# Nanobody variants against an AIG2-like protein from Cytophaga

The target was a gamma-glutamylcyclotransferase AIG2-like domain-containing protein from Cytophaga.

Target sequence: MHIFVYGTLKKTYKNLNAFTAVFHANTEWLCHAVVKGDMYMKDWYPALKLGGENLVFGEIYRINSPVLLETIDQYEDAITQEEYAIKLKHLDPITSDYVRRHIRIDDMECWIYEYLGEVSERMRIENGVFEMR

Starting nanobody and first template, numbered sequentially: QVQLQESGGGLVQAGGSLRLSCAGSGRTSSIIMTAWFRQAPGKEREFVSSIFFRGGPTVYRDSVKGRFTIARDNAANAVYLQMNSLKPEDTAVYYCAADLKNEPDSYWGQGTQVTVSS

Computed backbone of the complex, before any changes:
Amino acid sequence: MHIFVYGTLKKTYKNLNAFTAVFHANTEWLCHAVVKGDMYMKDWYPALKLGGENLVFGEIYRINSPVLLETIDQYEDAITQEEYAIKLKHLDPITSDYVRRHIRIDDMECWIYEYLGEVSERMRIENGVFEMR
Amino acid sequence: QVQLQESGGGLVQAGGSLRLSCAGSGRTSSIIMTAWFRQAPGKEREFVSSIFFRGGPTVYRDSVKGRFTIARDNAANAVYLQMNSLKPEDTAVYYCAADLKNEPDSYWGQGTQVTVSS
């Protein structure tokens, strides 16, 4: 299975926290990639809103351990796209920071984390590239 | 602030066992993940195992899977690494690290030496 990352989990991002090391020890880097979306700086981390005409630059990894995806969900405070849809249908409160979505990038099916919180234009990263601060 | 202290390292013969402890103090309720890493002389620090505070999945480096077990004791604010069937290549300084919710940097312990003799 594949994942597209655009923030602190990128190989080129140099914040060497423990979870970044866990991620890289359990994945295989494949390529650079691009998705349509708007990227924001929320405090110290990136927030992606999918869609629109702008581009977000990231990297695709192969997940070698089936359990790693659950690990990333917990780290990101994310819900699945299926859980998100159920909560919306039932008008249940959503407290998660991200929803994990499945999208197609070129000929690959990829997981991606979309930010659910509020953003403003002041937070926008115009060139779609999250970089080391 | 969170402070981490490893213990339980030592010298053991190949095939033996050790149990490492990572004791946390300070704002331990904010910890979302604890992980073990190791570093042999002249080598890069490498991932060993990780565990989430809220009972999520455990993850292991392939070379230790089936030999090492990570476990958490929330009442003691501690994470353990049970190391069985030890090999000379497991010789390293072992570090625990914790990530906190909404903080960019990890907290690291000082390390504990594990030496496996043949």

All structures and binding effects reported here were computed, and none was measured.

1. M33G+V59Y. The binder's M33 (CDR1) lay against target A18, F19 and V22, and its V59 (CDR2) against target T71. Versus the template, this variant was predicted to bind worse. Y59 reached target V22 and L68 and hydrogen-bonded to T71, but G33 made no lasting contact, and binder F52 lost target Q74 and Y75. Uncovering a hydrophobic patch probably outweighed the tyrosine's gains.

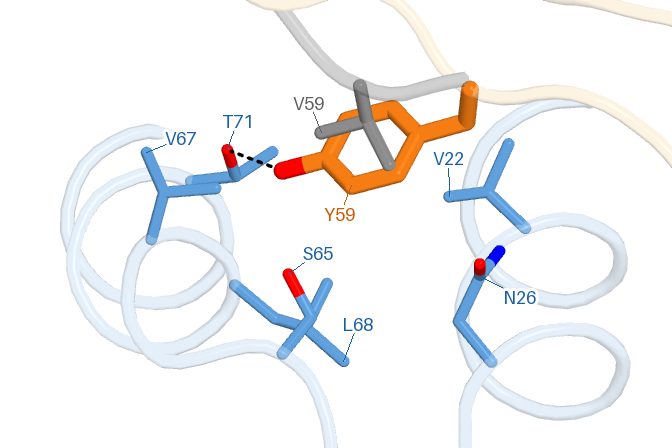
V59Y near target V22, L68 and T71, with the old side chain gray, the new one orange and target residues blue. These views use one predicted model apiece and draw its polar contacts as dashes; a bond that most other predictions lack is treated as absent in the text.

2. A35E. Binder A35, in CDR1, only grazed target V22. The variant was predicted to be a far worse binder than the template. It could not be placed reliably on the target, plausibly because a charged carboxylate is costly to bury beside nonpolar residues.

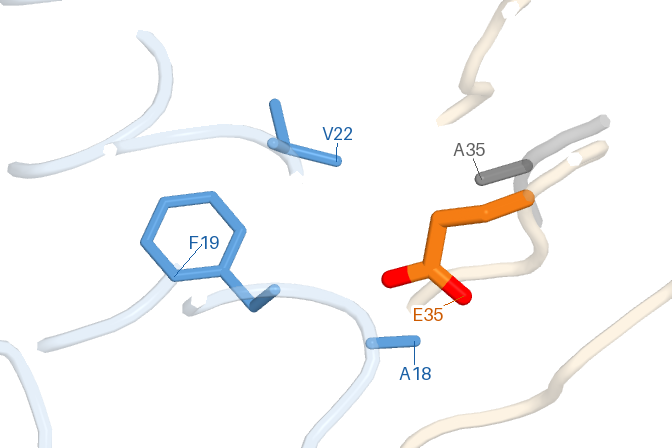
A35E with target A18, F19 and V22.

3. E103M. Binder E103, in CDR3, brushed target W44. Set against the template, the variant was modelled as a roughly equivalent binder and was not kept. M103 only skimmed target N17 and W44, while binder S106 lost its packing against N17. Neither charge nor hydrophobicity seemed to matter much here.

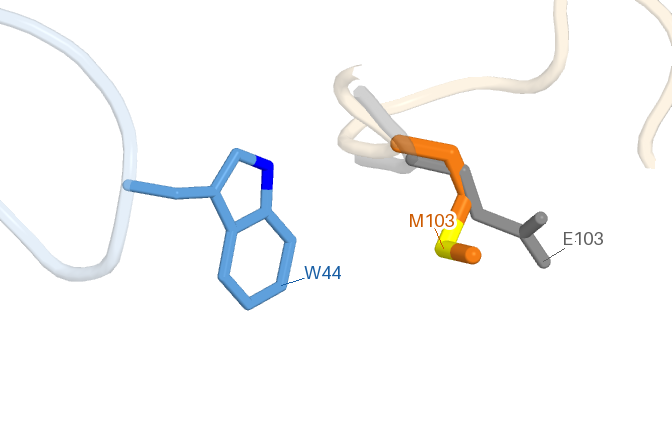
E103M with target W44.

4. P57A. Binder P57, in CDR2, rested against target V67, E70 and T71. Binding was expected to rise, and the variant became the template. A57 made only light contact, and binder K101 lost its salt bridge to target D77, but the backbone of binder R54 gained a hydrogen bond to target Q74. Removing the rigid proline may have let CDR2 settle more favorably.

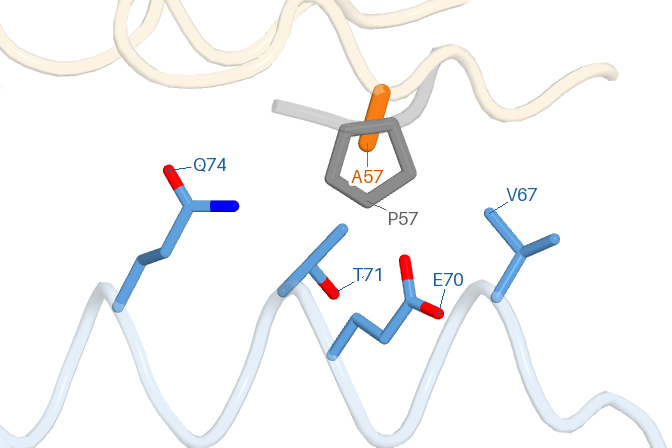
P57A with target V67, E70, T71 and Q74.

5. R54K+K101P+N102G. Binder R54 (CDR2) bonded through its backbone to target Q74, while in CDR3 K101 grazed target D77 and N102 grazed W44. In the prediction, this looked like a step backward. K54 kept the bond and G102 the light contact, but P101 had no stable partner, and binder D99 and S106 lost contacts with target A18 and N17, respectively. Proline may have distorted CDR3, though its effect was not isolated.

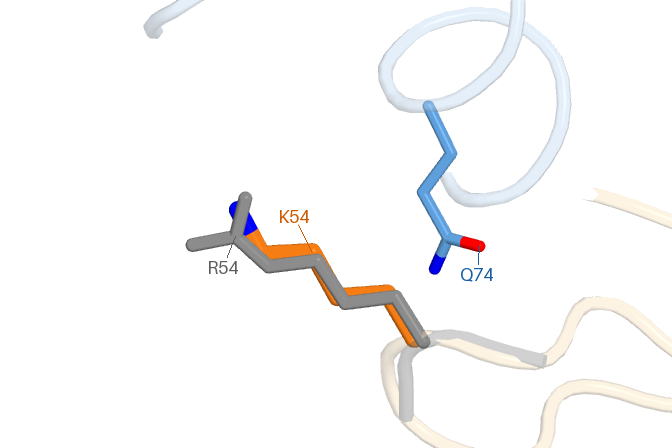
R54K with target Q74.

6. D99S. Binder D99, in CDR3, hydrogen-bonded to the backbone of target A18 and F19 and packed against A18. Versus the template, D99S was predicted to bind about equally well, so D99 stayed. Serine kept the F19 bond and shifted its packing to that residue, suggesting that a short polar side chain sufficed without the charge.

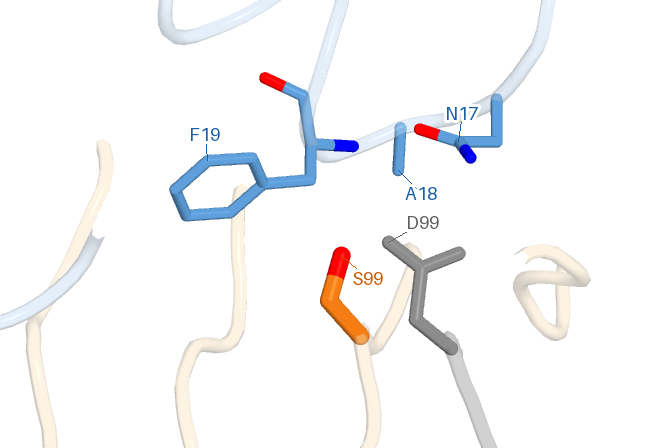
D99S with target N17, A18 and F19.

7. N102G+S106A. In CDR3, binder N102 brushed target W44, and S106 lay against target N17 and hydrogen-bonded to the backbone of A18. The variant was a better predicted binder than the template and replaced it. G102 still only brushed W44, A106 nestled against N17 and A18, and binder M33 lost A18. A methyl group may have suited this spot better than a hydroxyl, or glycine may have eased the loop.

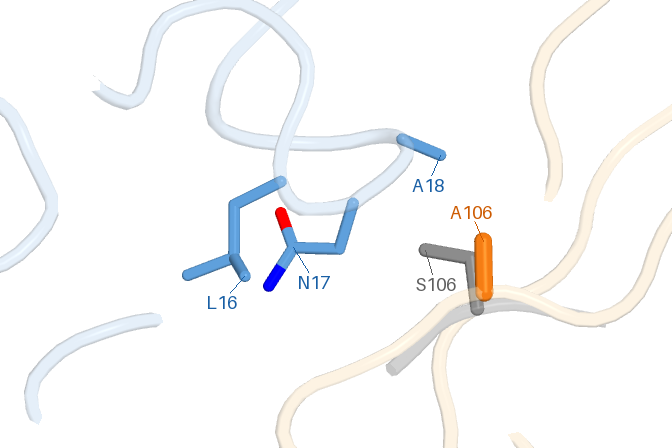
S106A with target L16, N17 and A18.

8. S50T+R54F. In CDR2, binder S50 made slight contact with target V22, and R54 with target Q74 and D77. Set against the template, the variant was modelled as a weaker binder. T50 packed against V22 and F54 bonded to Q74 through its backbone, while target A18 gained binder M33 and lost framework F37. Crowding at 50 or losing the positive charge near D77 could have been responsible.

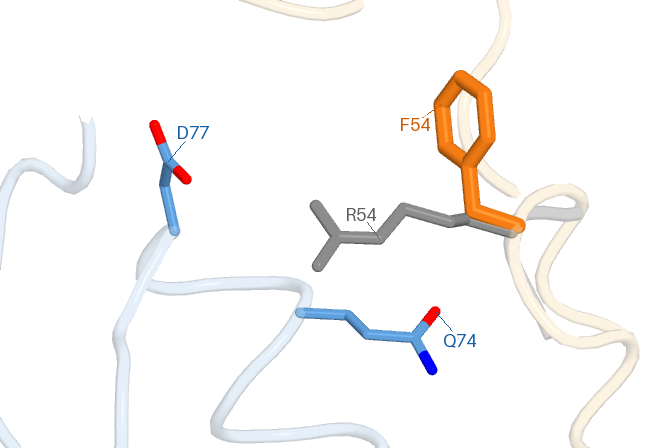
R54F with target Q74 and D77.

9. S50Y+D105A. Binder S50 grazed target V22, and D105 (CDR3) grazed target L16 and N17. Binding was expected to fall sharply. Y50 pressed against target V22 and T71 and hydrogen-bonded to T71, A105 stayed peripheral, and binder F37 again lost A18. Despite its new contacts, the bulky ring may have wedged the surfaces apart.

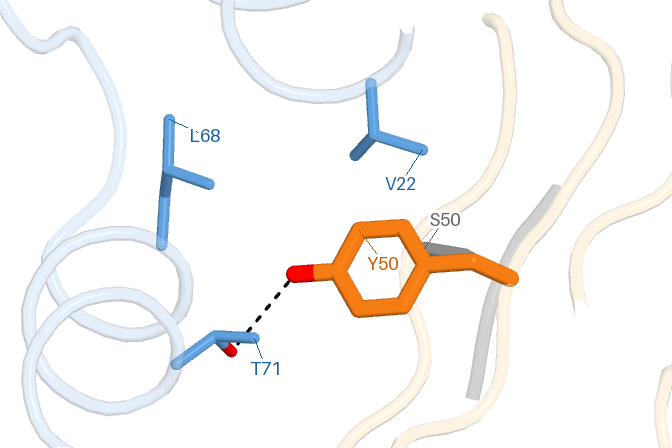
S50Y with target V22, L68 and T71.

10. M33F. Binder M33 now packed only against target F19. In the prediction, the mutant looked like a wash and was not kept. F33 covered target A18, F19 and V22, yet the wider coverage brought no clear gain. Either large hydrophobic side chain apparently served.

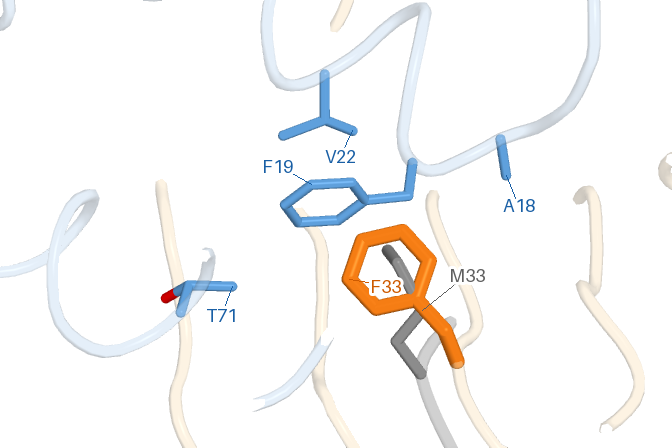
M33F with target A18, F19, V22 and T71.

11. A35P+F52Y. Binder A35 lightly contacted target A18 and V22, and F52 (CDR2) sat against target F19, T71, Q74 and Y75. Versus the template, the pair was predicted to bind worse. P35 packed against A18 and V22, but Y52 lost Y75, binder F37 lost A18, and binder P104 lost its backbone hydrogen bond to target N17. Proline could have strained its strand, or the added hydroxyl could have fitted poorly.

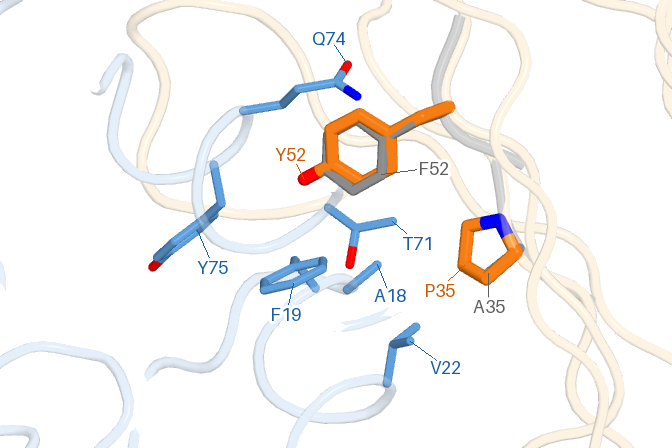
F52Y and A35P with target A18, F19, V22, T71, Q74 and Y75.

12. F52Y+R54T. Binder F52 contacted target F19, T71, Q74 and Y75, while R54 skimmed Q74 and D77. The variant was a worse predicted binder than the template. Y52 kept the phenylalanine's partners, T54 bonded to Q74 through its backbone, and binder F37 lost A18. These contacts explained little, although both F52Y variants had now fallen short, as had every variant replacing R54.

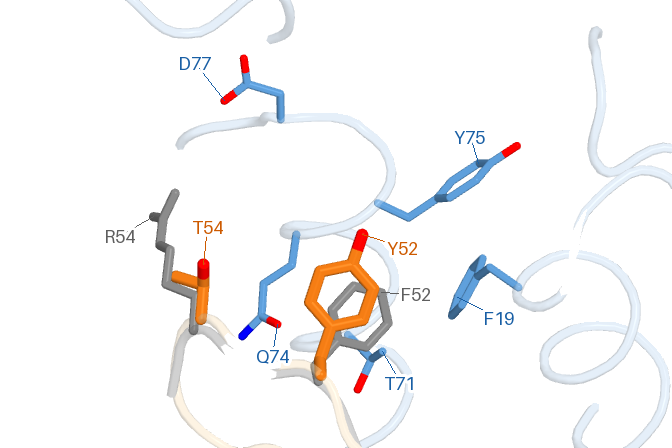
F52Y and R54T with target F19, T71, Q74, Y75 and D77.

13. M33F+A57T+D105S. Binder M33 lay against target F19, A57 grazed V67 and T71, and D105 grazed L16 and N17. Set against the template, the variant was modelled as a stronger binder, and all three mutations were carried forward. F33 spanned target A18, F19 and V22, T57 hydrogen-bonded to Q74, and S105 remained marginal. Since M33F alone had been neutral, the gain probably involved the other mutations, perhaps through the threonine's new bond.

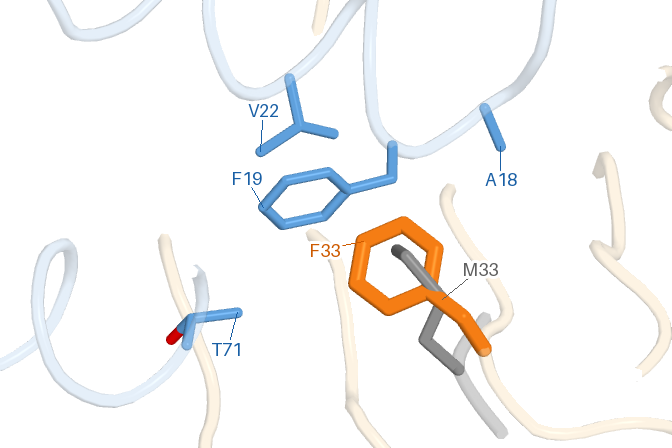
M33F with target A18, F19, V22 and T71.

14. F33A+P104D. Binder F33 covered target A18, F19 and V22, while P104 (CDR3) leaned on target W44 and bonded through its backbone to N17. Binding was expected to drop steeply. No dependable binding arrangement emerged. Both mutations removed nonpolar packing, and aspartate also put a charge where the tryptophan had met a ring, so either could have caused the loss.

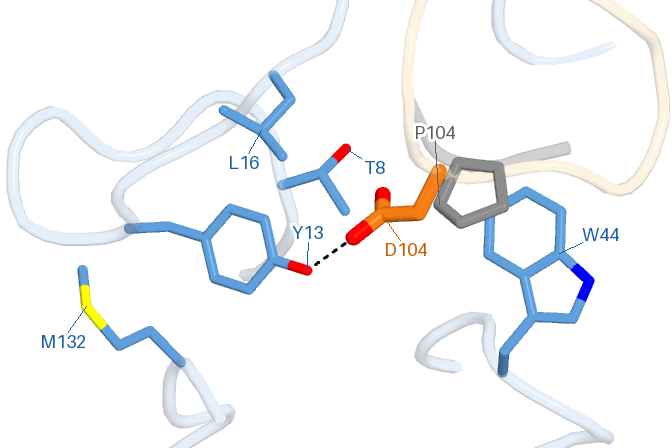
P104D with target T8, Y13, L16, W44 and M132.

15. F33H+S50T+V59R. Binder F33 lay against target A18, F19 and V22, S50 brushed V22, and V59 brushed N26 and T71. In the prediction, this looked like a large step backward. H33 lost V22, T50 packed against it, and R59 hydrogen-bonded to N26. Although binder K101 regained its salt bridge to D77, binder F52 lost Y75, and T57 and P104 lost their hydrogen bonds. A more polar ring at 33 and extra bulk nearby may have shifted the interface.

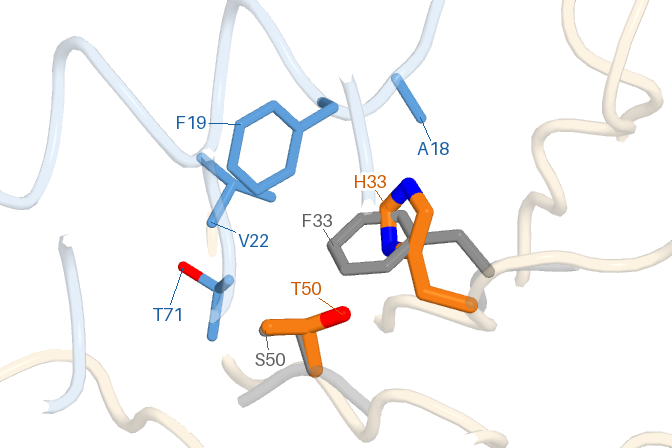
F33H and S50T with target A18, F19, V22 and T71.

16. T34V+G55R. Binder T34 (CDR1) had no persistent target contact, and G55 (CDR2) only grazed target Q74. Versus the template, the pair was predicted to bind better and became the new template. R55 formed a salt bridge with target E70, lay along Q74 and bonded to it through its backbone, as binder R54 ceased to do. Binder T57 gained packing against T71, while V34 stayed off the target. Charge pairing was the likelier cause, though an indirect contribution from V34 was not excluded.

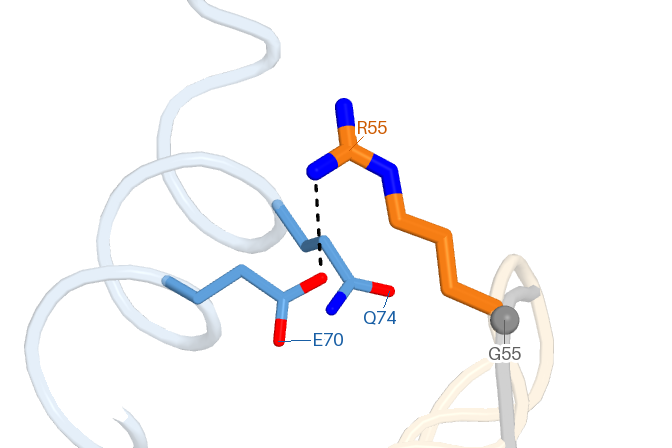
G55R with target E70 and Q74.

17. F33G+D99E. Binder F33 covered target A18, F19 and V22, and D99 packed against N17 and A18 while bonding to the backbone of A18 and F19. The variant was a far worse predicted binder than the template, and its position on the target was uncertain. Glycine presumably left the hydrophobic patch bare, and glutamate may have been too long for the backbone bonds.

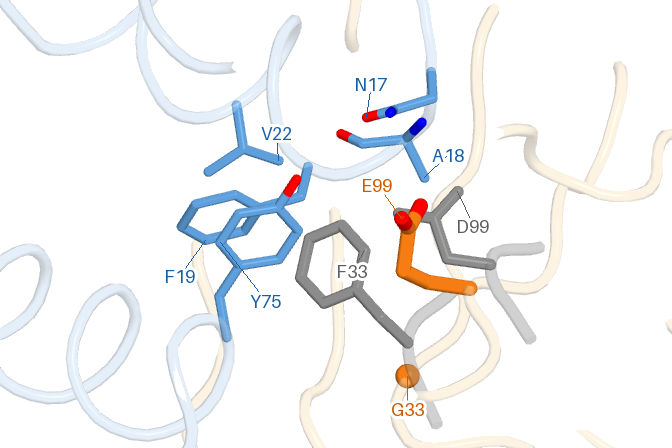
D99E and F33G with target N17, A18, F19, V22 and Y75.

Variant 16 was the best overall, carrying M33F+T34V+G55R+P57T+N102G+D105S+S106A relative to the start. It was predicted to bind far better than the starting nanobody, with a confidently modelled interface.

Final sequence: QVQLQESGGGLVQAGGSLRLSCAGSGRTSSIIFVAWFRQAPGKEREFVSSIFFRRGTTVYRDSVKGRFTIARDNAANAVYLQMNSLKPEDTAVYYCAADLKGEPSAYWGQGTQVTVSS

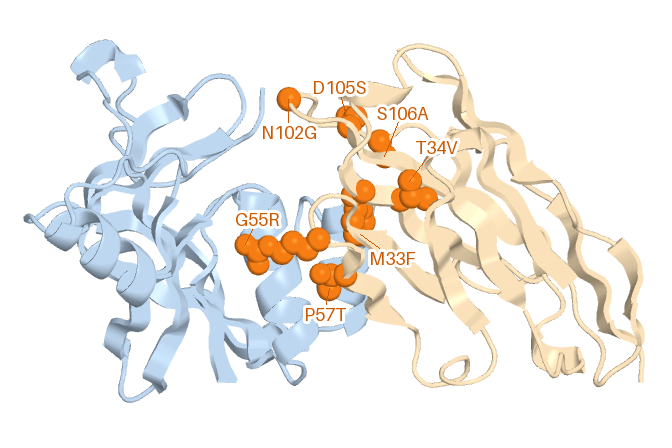
The final complex, with the target pale blue, the binder pale orange and side chains that differ from the start as orange spheres.

The predictions favored hydrophobic cover for the target helix bearing A18, F19 and V22, with phenylalanine or methionine at binder position 33. Framework F37 and F47, never mutated, extended that cover to target A21, A25 and N26, and binder F52 bridged target F19, Q74 and Y75. Along the target's acidic edge, the favored CDR2 paired R55 with E70 and R54 with D77, and used the small polar T57 to bond to E70 and Q74.

In CDR3, the predictions favored a short hydrogen-bonding side chain at 99 for the target's A18 and F19 backbone, G102 and P104 beside target W44, and a small A106 against target N17 and A18. Position 103 tolerated either glutamate or methionine.

The clearest things to avoid were glutamate at binder position 35 and the original proline at 57, each tested alone. Small or polar residues at 33, proline at 35 or 101, larger residues at 50 or 59, tyrosine at 52, replacement of R54, glutamate at 99 and aspartate at 104 also accompanied weaker predicted binding, but only in combination with other mutations.